Tuning an antibody against a Trichophyton cyanovirin-N domain

The starting design is an antibody Fv aimed at a cyanovirin-N domain-containing protein from the fungus Trichophyton. All structures and binding outcomes here are computed predictions, and none has been measured.

Target: MSFHQSAQGVRLEDDHVLVAELRNDNGDYVTARLDLNSVLGNFNGNFSWGERDFSNSACNIRLQFDEAINLPILRATLTTSSGDQVARDVNLAERITNKNGCFELQ

Starting design: VH: EVQLVESGGGLVQPGGSLRLSCAASGYNIRLWILHWVRQAPGKGLEWVARVNPKRGETSYNQKFKGRFTLSVDNSKNTAYLQMNSLRAEDTAVYYCARGFFEWWGQGTLVTVSS VL: DIQMTQSPSSLSASVGDRVTITCRSSQSSSSGLVLSFVHWYQQKPGKAPKLLIYTDDKLVSGVPSRFSGSGSGTDFTLTISSLQPEDFATYFCSQRYGDHTTFGQGTKVEIK

Folding the sequences together gives this model.
């Protein structure tokens, strides 16, 4: 199950830390944190899962819910390998799930 | 144009020290992870270390822990690999590489021999 | 300790042949708080390695479409669908676990 469907207060702290209150198996909401710099990189101006430190070469970083589909979209301006600035986004629900009140990657 | 240029290689006796430099141009070294990777003659690639230049955080292949130190001078757009207590098996071409290994320097040869 | 085992260690092939190189990781690490993928590199004599495929199957811009990557879990494959004269090189895989990167030992591709 994608994490946002069982979460409250989904937000981004320090431009790269995903924070939410996630519902655990007991039905309680507990605060969970995931540093997106541990799981996302920037490959030539594109978000790249399984890499690191995307925020080193990014600015205008924000988490935005797309109202049409209610998905947790991370948006940023990424620097390309040649130094150009490009607007990009990634759906965090692609790879991030809630397991018993903790973020997990799939 | 993005370039990484290694320098500081050469001949050194066992037990000696060398400092390698990786000079970056065409981009700001602070924005991208930097690695050192080595390749012994006729052999494969061996990861040595990485640094996040923005945060100063380093990680080392455990094989080299305590002998090699990676540092970055962001104002000079340059990374360094300090190599101490060198042994014959450290003979290799040493490369610096950026990010997810999408950019590599051409390497600098270190020869450790009596 | 993640180890990457490539096979074969060398091969000979003719221009136009389909070439397959495999890489086996000692453990799968894409789970929990970790995502880990395999990358593929080409190295020609006297030159630095060049990234071809990243994140298992993504082709780097400018790399010919005859190169492809596939696999999951612990078993990964680089395929050259129709070998060209410029493809003679040594090929490496790599995988990152945590901060450590491990390279395979390499596969030398020679023309026959």
């Amino acid at each position: 199950m994608s994490f946002h469907q069982s979460a409250q207060g989904v937000r981004l702290e320090d431009d790269h830390v995903l924070v939410a209150e996630l519902r655990n198996d007991n039905g309680d909401y507990v605060t969970a944190r995931l540093d997106l710099n541990s799981v996302l990189g920037n490959f030539n101006g594109n978000f790249s899962w399984g890499e690191r430190d995307f925020s080193n070469s990014a600015c205008n970083i924000r988490l935005q819910f797309d109202e049409a589909i209610n998905l947790p979209i991370l948006r940023a301006t990424l620097t390309t390998s040649s130094g150009d600035q490009v607007a990009r986004d990634v759906n965090l629900a692609e790879r991030i799930t809630n397991k018993n009140g903790c973020f997990e990657l799939q | 144009e993005v370039q990484l240029v290694e320098s500081g290689g050469g001949l050194v006796q066992p037990g000696g020290s060398l400092r390698l430099s990786c000079a970056a141009s065409g981009y700001n070294i602070r924005l991208w992870i930097l690695h050192w990777v080595r390749q012994a003659p006729g052999k494969g690639l061996e990861w040595v270390a990485r640094v996040n230049p923005k945060r100063g955080e380093t990680s080392y292949n455990q094989k080299f822990k305590g002998r090699f130190t990676l540092s970055v001078d962001n104002s000079k757009n340059t990374a360094y690999l300090q190599m101490n207590s060198l042994r014959a098996e450290d003979t290799a071409v040493y490369y610096c590489a950026r990010g997810f290994f999408e950019w590599w320097g051409q390497g600098t040869l270190v020869t450790v021999s009596s | 300790d993640i180890q990457m085992t490539q096979s074969p260690s060398s091969l000979s092939a003719s221009v136009g042949d389909r070439v397959t190189i495999t890489c086996r990781s000692s453990q799968s690490s894409s789970s929990g708080l970790v995502l880990s993928f395999v990358h593929w590199y080409q190295q020609k004599p006297g030159k630095a390695p060049k990234l071809l495929i990243y994140t298992d199957d993504k082709l780097v811009s400018g790399v010919p479409s005859r190169f492809s990557g596939s696999g999951s879990g612990t078993d990964f494959t680089l395929t050259i669908s129709s070998l060209q004269p410029e493809d003679f090189a040594t090929y490496f895989c790599s995988q990152r676990y945590g901060d450590h990167t491990t390279f395979g030992q390499g596969t030398k591709v020679e023309i026959k």

Numbering runs sequentially along each chain, not by an antibody scheme. Binder residues are labelled heavy-chain or light-chain, and all others belong to the target.

The antibody straddles the target's Gly50 to Asp53 loop. Heavy-chain Arg50 forms a salt bridge with Asp53, while light-chain Arg96 and Asp99 pair with the target's Glu51 and Arg52, respectively. Heavy-chain Phe100 lies against the strand carrying Phe43. On the flanks, heavy-chain loops reach Asn56 and Ser57, and light-chain CDR-L1 covers Trp49 and Leu105. This design is the first reference, and each variant builds on the reference until a better one replaces it.

1. Heavy-chain F100I comes with light-chain F37Y/G98R. The heavy-chain phenylalanine covers Gly41, Asn42, Phe43 and Glu51, and the light-chain one meets Trp49 and Gly50. The modelled interaction gets weaker. Isoleucine no longer reaches Gly41 or Asn42, and that lost coverage may outweigh the tyrosine's new hydrogen bond to Arg95.

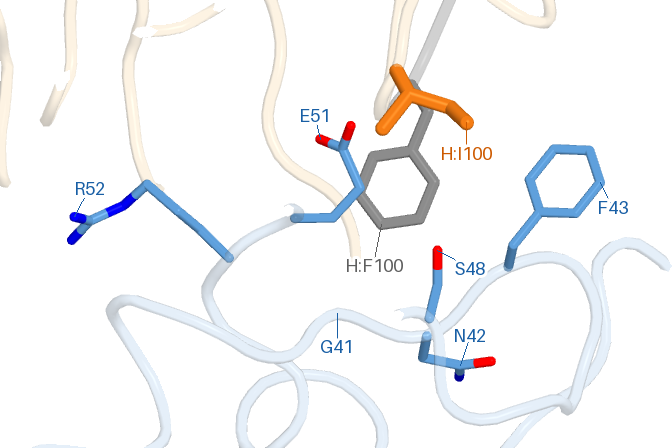
Heavy-chain F100I beside Gly41, Asn42 and Phe43, with the old side chain gray, the new one orange and target residues blue. Throughout, dashed lines are the polar contacts of just the one model drawn; the text goes by what most predictions agree on, which may be fewer bonds.

2. Light-chain L33V/V34G/R96K/G98S replaces three marginal contacts and the arginine that engages Gly50, Glu51 and Arg52. The set is predicted to impair binding. Lysine keeps the Glu51 salt bridge but drops the Gly50 hydrogen bond. Indirect losses may matter too: light-chain Gly32 releases Leu105, and light-chain Asp99 loses its bridge to Arg52.

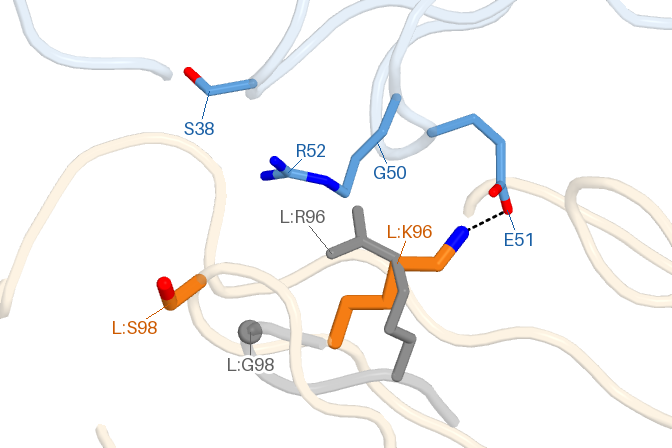
Light-chain R96K/G98S near Gly50, Glu51 and Arg52.

3. In light-chain G32A/L33G/Y54V/R96K, the same arginine changes along with a glycine bonded to the Leu105 backbone and a tyrosine resting on Phe43. The modelled interface deteriorates. Valine still meets Phe43, but the Leu105 and Gly50 hydrogen bonds disappear. Alanine may disfavor a loop shape that glycine allows.

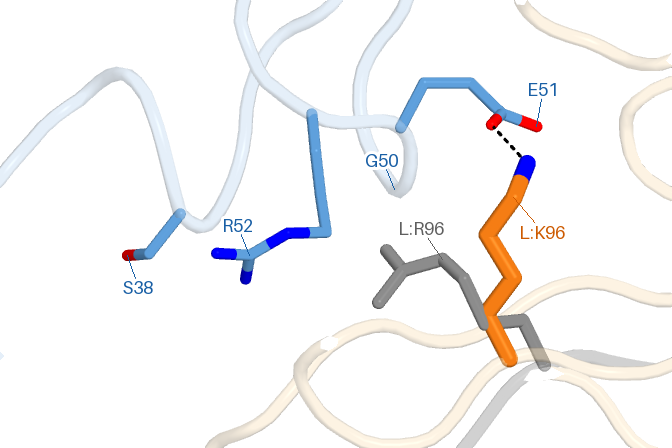
Light-chain R96K facing Gly50 and Glu51.

4. Heavy-chain P53A and light-chain S30V/S31T alter a proline that grazes Asn56 and two serines with no lasting contact. This variant is superior by the score and becomes the reference. Valine settles against Gln106, while heavy-chain Arg30 and Trp32 gain hydrogen bonds to the target's Asn56 and Asn42. The wider footprint probably helps, though no single change can take the credit.

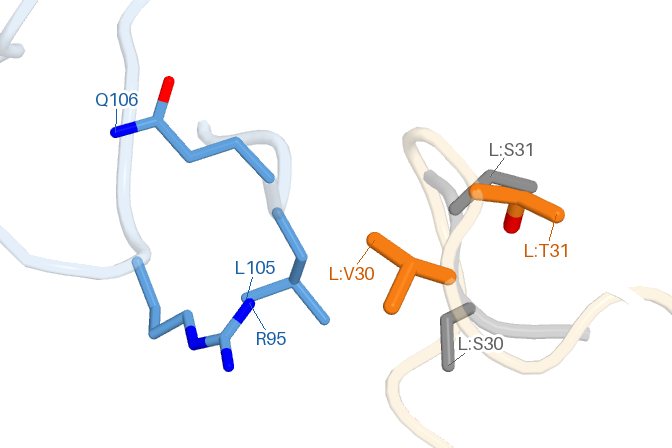
Light-chain S30V/S31T beside Leu105 and Gln106.

5. Heavy-chain K54R joins light-chain T55Y/G98Y. The lysine lies against Asn56, the threonine skims Ser48 and Trp49, and the glycine skims Arg52. The modelled interaction gets much weaker. Light-chain Tyr55 gains contacts with Ser48 and Glu51, but the recently acquired Gln106 contact and Asn42 bond vanish. Added bulk may disturb the fit elsewhere.

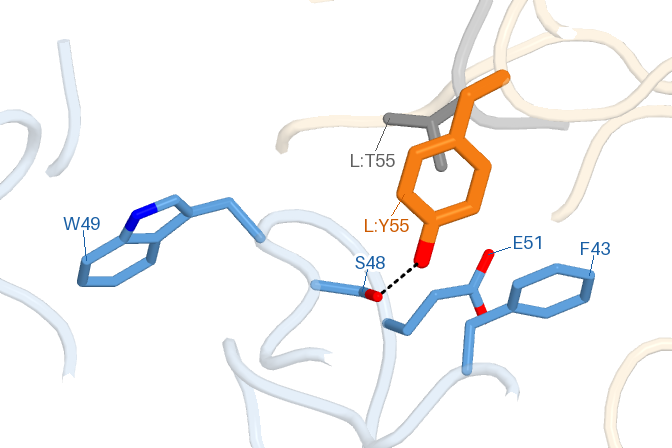
Light-chain T55Y among Ser48, Trp49 and Glu51.

6. Heavy-chain R50S/K54L and light-chain R96S/G98D remove both arginines that bridge to Asp53 and Glu51. The combination is predicted to be harmless, but it offers no gain and is not kept. Neither serine holds a target contact, and leucine still meets Asn56. Both arginines sit near the positive Arg52, so relief from repulsion may offset the lost salt bridges.

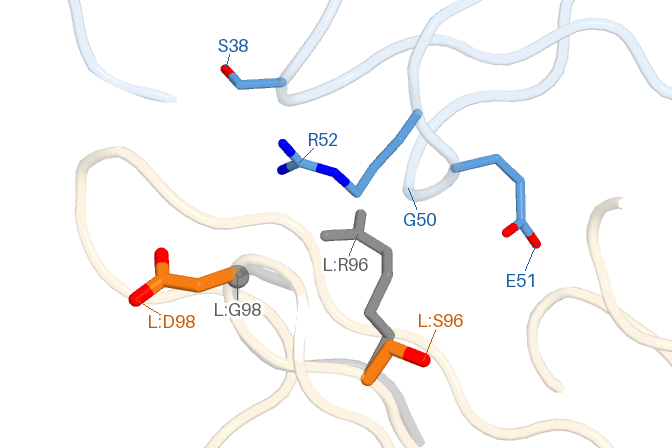
Light-chain R96S/G98D opposite Glu51 and Arg52.

7. Heavy-chain N52H and light-chain L35I change an asparagine bonded to Asn56 and a leucine nestled among Trp49, Arg95 and Leu105. The modelled interface deteriorates sharply. Histidine preserves the bond, but isoleucine leaves Trp49 for Val39 and Gly50, and heavy-chain Ile33 loses Asp53. Side-chain shape seems to matter at one or both sites.

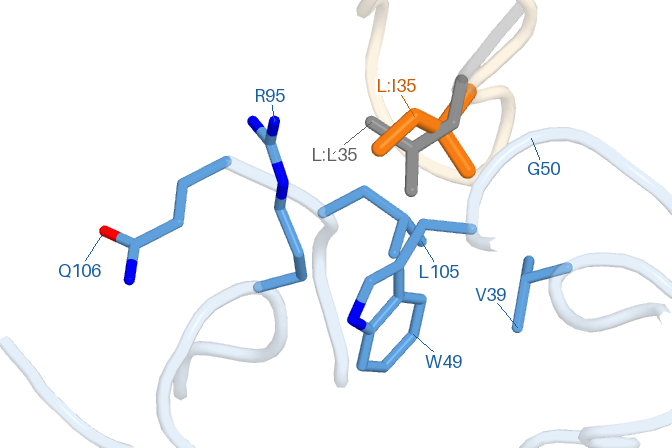
Light-chain L35I among Val39, Trp49 and Leu105.

8. Heavy-chain I33P and light-chain D99T replace an isoleucine touching Asp53 and the aspartate paired with Arg52. The pair is predicted to improve binding and is carried forward. Proline retains Asp53, threonine rests against Arg52, and the backbone of heavy-chain Leu31 gains a bond to Ser57. Proline may steady its loop in a useful shape.

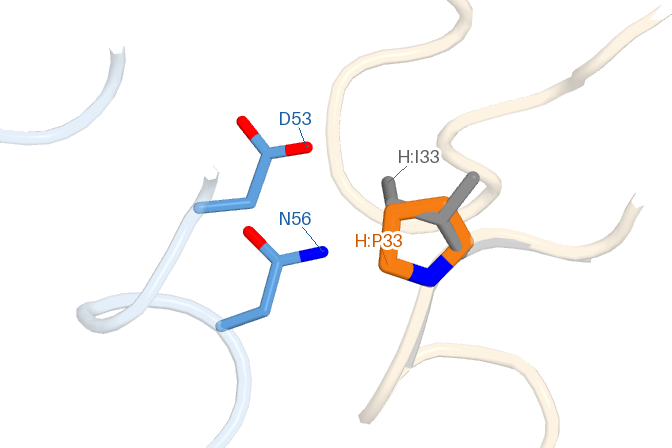
Heavy-chain I33P next to Asp53 and Asn56.

9. Light-chain L33I/H39F/Y54H affects a leucine brushing Leu105, a histidine bonded to Glu51 and the tyrosine on Phe43. By the score, the result is inferior. Isoleucine reaches the target's Leu34, and both new rings keep their neighbors. Phenylalanine cannot hydrogen-bond to Glu51, however, which may leave that charge poorly satisfied.

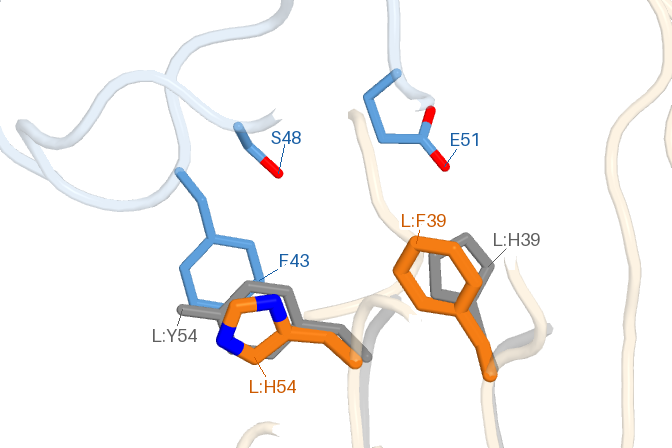
Light-chain H39F/Y54H around Phe43 and Glu51.

10. Heavy-chain R55G accompanies light-chain V30G/L33Y. Of the old residues, only the valine has a firm contact, with Gln106. The changes are predicted to be harmful. Tyrosine finds Glu104, but neither glycine holds the target. Lost packing and looser loops are plausible causes.

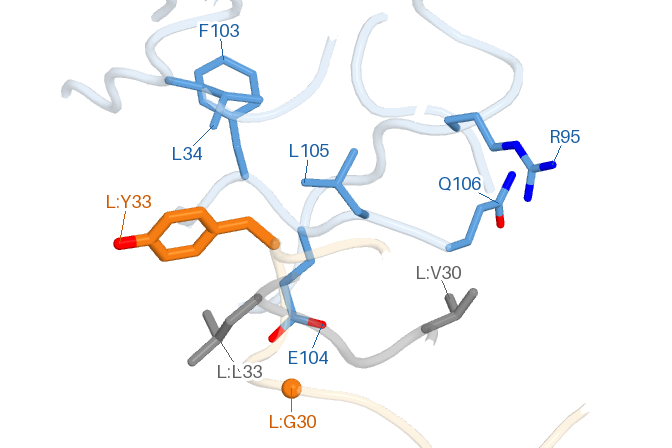
Light-chain V30G/L33Y along Glu104, Leu105 and Gln106.

11. Heavy-chain R30K/L31H is combined with light-chain G98R/H100K. The heavy-chain pair bonds to Asn56 and Ser57, while the light-chain pair hardly meets the target. The modelled interaction is essentially unchanged, and the reference stays. Both bonds survive, probably because they use the binder's backbone and depend little on the side chains.

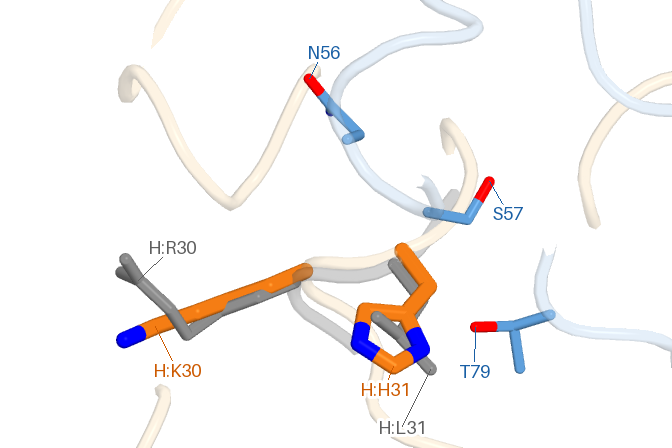
Heavy-chain R30K/L31H beside Asn56 and Ser57.

12. Heavy-chain P33S/N52T and light-chain T31N/V34G replace partners of Asp53 and Asn56, plus two residues grazing Leu105. This variant is far inferior by the score. Serine and threonine make only faint contact, and the neighboring backbone bonds to Asn56 and Ser57 go. New light-chain contacts, including a bond to Ser38, apparently cannot compensate for that loosened flank.

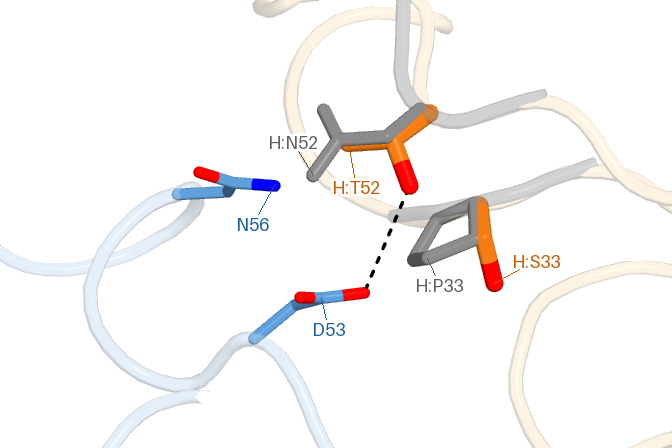
Heavy-chain P33S/N52T near Asp53 and Asn56.

13. Heavy-chain E102Y and light-chain L35I/R96P change residues touching Phe43, the Trp49 patch and the central loop. The modelled interaction gets weaker. The antibody shifts, with tyrosine still on Phe43, isoleucine nearly detached and proline touching only Arg52. Heavy-chain Phe100 slides off Gly41 and Asn42, suggesting that the disruption spreads.

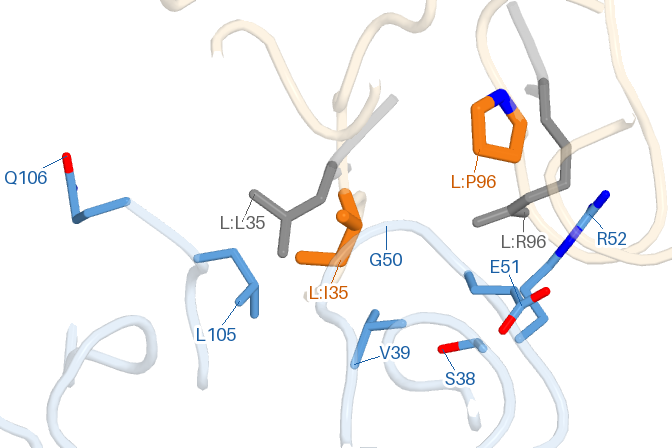
Light-chain L35I/R96P with Val39, Glu51, Arg52 and Leu105.

14. Heavy-chain N52W/F100N and light-chain R96Q/T99Q alter contacts with Asn56, the Phe43 strand and the central loop all at once. They are predicted to impair binding severely. No reliable placement emerges, so contacts cannot explain the result, although losing a central aromatic ring could contribute.

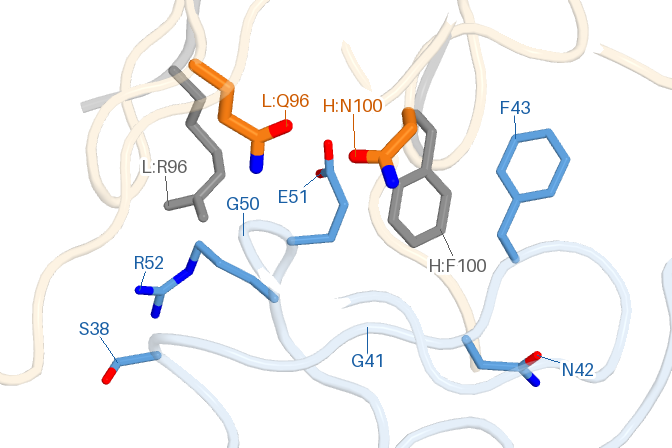
Heavy-chain F100N and light-chain R96Q, overlaid on the reference's pose, near Phe43, Glu51 and Arg52.

15. Heavy-chain K54Y and light-chain R96E replace a lysine contacting Ser55 and Asn56 and the arginine paired with Glu51. The modelled interface deteriorates greatly. Tyrosine keeps Asn56 but loses the Ser55 bond, and glutamate merely brushes Gly50. Since serine is tolerated at that light-chain position in variant 6, a negative charge near Glu51 may cost more than the missing bridge.

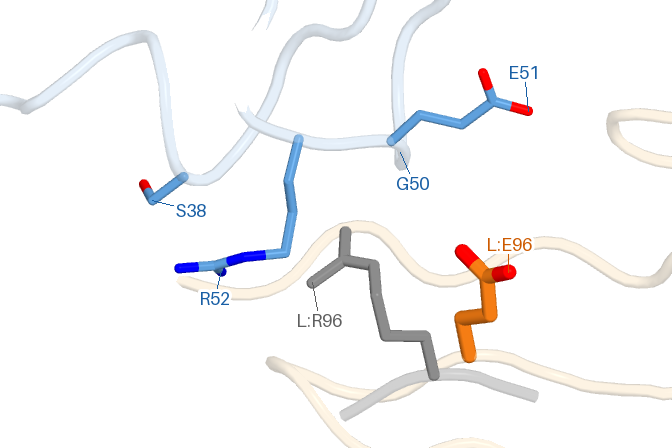
Light-chain R96E facing Gly50, Glu51 and Arg52.

16. Heavy-chain G99D/F101L comes with light-chain S29T/F37A. Only the light-chain phenylalanine has steady contacts, with Trp49 and Gly50. The modelled interaction gets stronger, making this the reference. Light-chain Ala37 forms a backbone-to-backbone bond with Gly50, and heavy-chain Phe100 adds Ser48. The smaller residue may allow a closer fit, outweighing two lost hydrogen bonds and the proximity of heavy-chain Asp99 to Glu51.

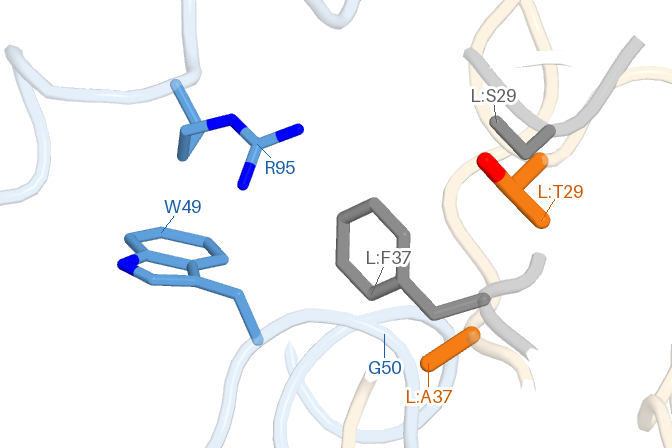
Light-chain S29T/F37A with Trp49, Gly50 and Arg95.

17. Heavy-chain L31H/R50Y and light-chain V34I/T55S affect packing against Ser57, the Asp53 salt bridge and a hydrogen bond to Ser48. The set is predicted to be harmful. Tyrosine hydrogen-bonds to Asp53, but histidine and serine scarcely reach the target, and light-chain Arg96 loses its bonds to the loop's backbone. Several small losses probably add up.

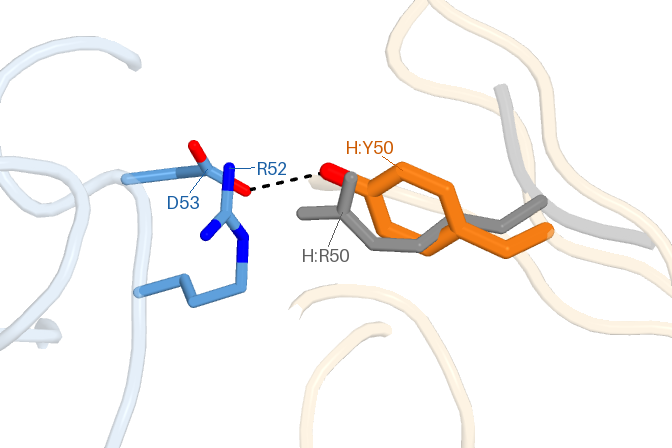
Heavy-chain R50Y beside Arg52 and Asp53.

The best design is variant 16, which is far superior to the start by the score and has a confidently predicted interface. It carries heavy-chain I33P/P53A/G99D/F101L and light-chain S29T/S30V/S31T/F37A/D99T.

Final design: VH: EVQLVESGGGLVQPGGSLRLSCAASGYNIRLWPLHWVRQAPGKGLEWVARVNAKRGETSYNQKFKGRFTLSVDNSKNTAYLQMNSLRAEDTAVYYCARDFLEWWGQGTLVTVSS VL: DIQMTQSPSSLSASVGDRVTITCRSSQSTVTGLVLSAVHWYQQKPGKAPKLLIYTDDKLVSGVPSRFSGSGSGTDFTLTISSLQPEDFATYFCSQRYGTHTTFGQGTKVEIK

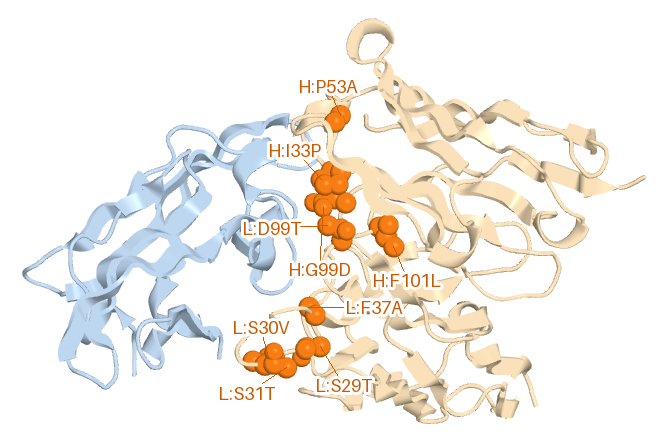
The final complex, with the target pale blue, the binder pale orange and side chains that differ from the start as orange spheres.

Because the changes come in groups, what this target wants at each position remains an inference. The predictions favor aromatic cover over Phe43, from heavy-chain Phe100 and light-chain Tyr54. Around Trp49, Leu105 and Gln106, they favor light-chain Leu35 and Val30 for nonpolar packing, with small light-chain Gly32 and Ala37 allowing backbone bonds. On the other flank they favor heavy-chain Pro33 against Asp53 and heavy-chain Asn52 bonded to Asn56. Every variant replacing that heavy-chain asparagine fares much worse.

The central loop has mixed charges, so salt bridges there appear negotiable, although the best design keeps heavy-chain Arg50 at Asp53 and gives Glu51 two hydrogen-bond donors, light-chain His39 and Arg96. The predictions argue against an acid at light-chain position 96, isoleucine at light-chain position 35 and a bulky ring at light-chain position 55. Above all, they favor a close fit at the loop that keeps both flanks in contact.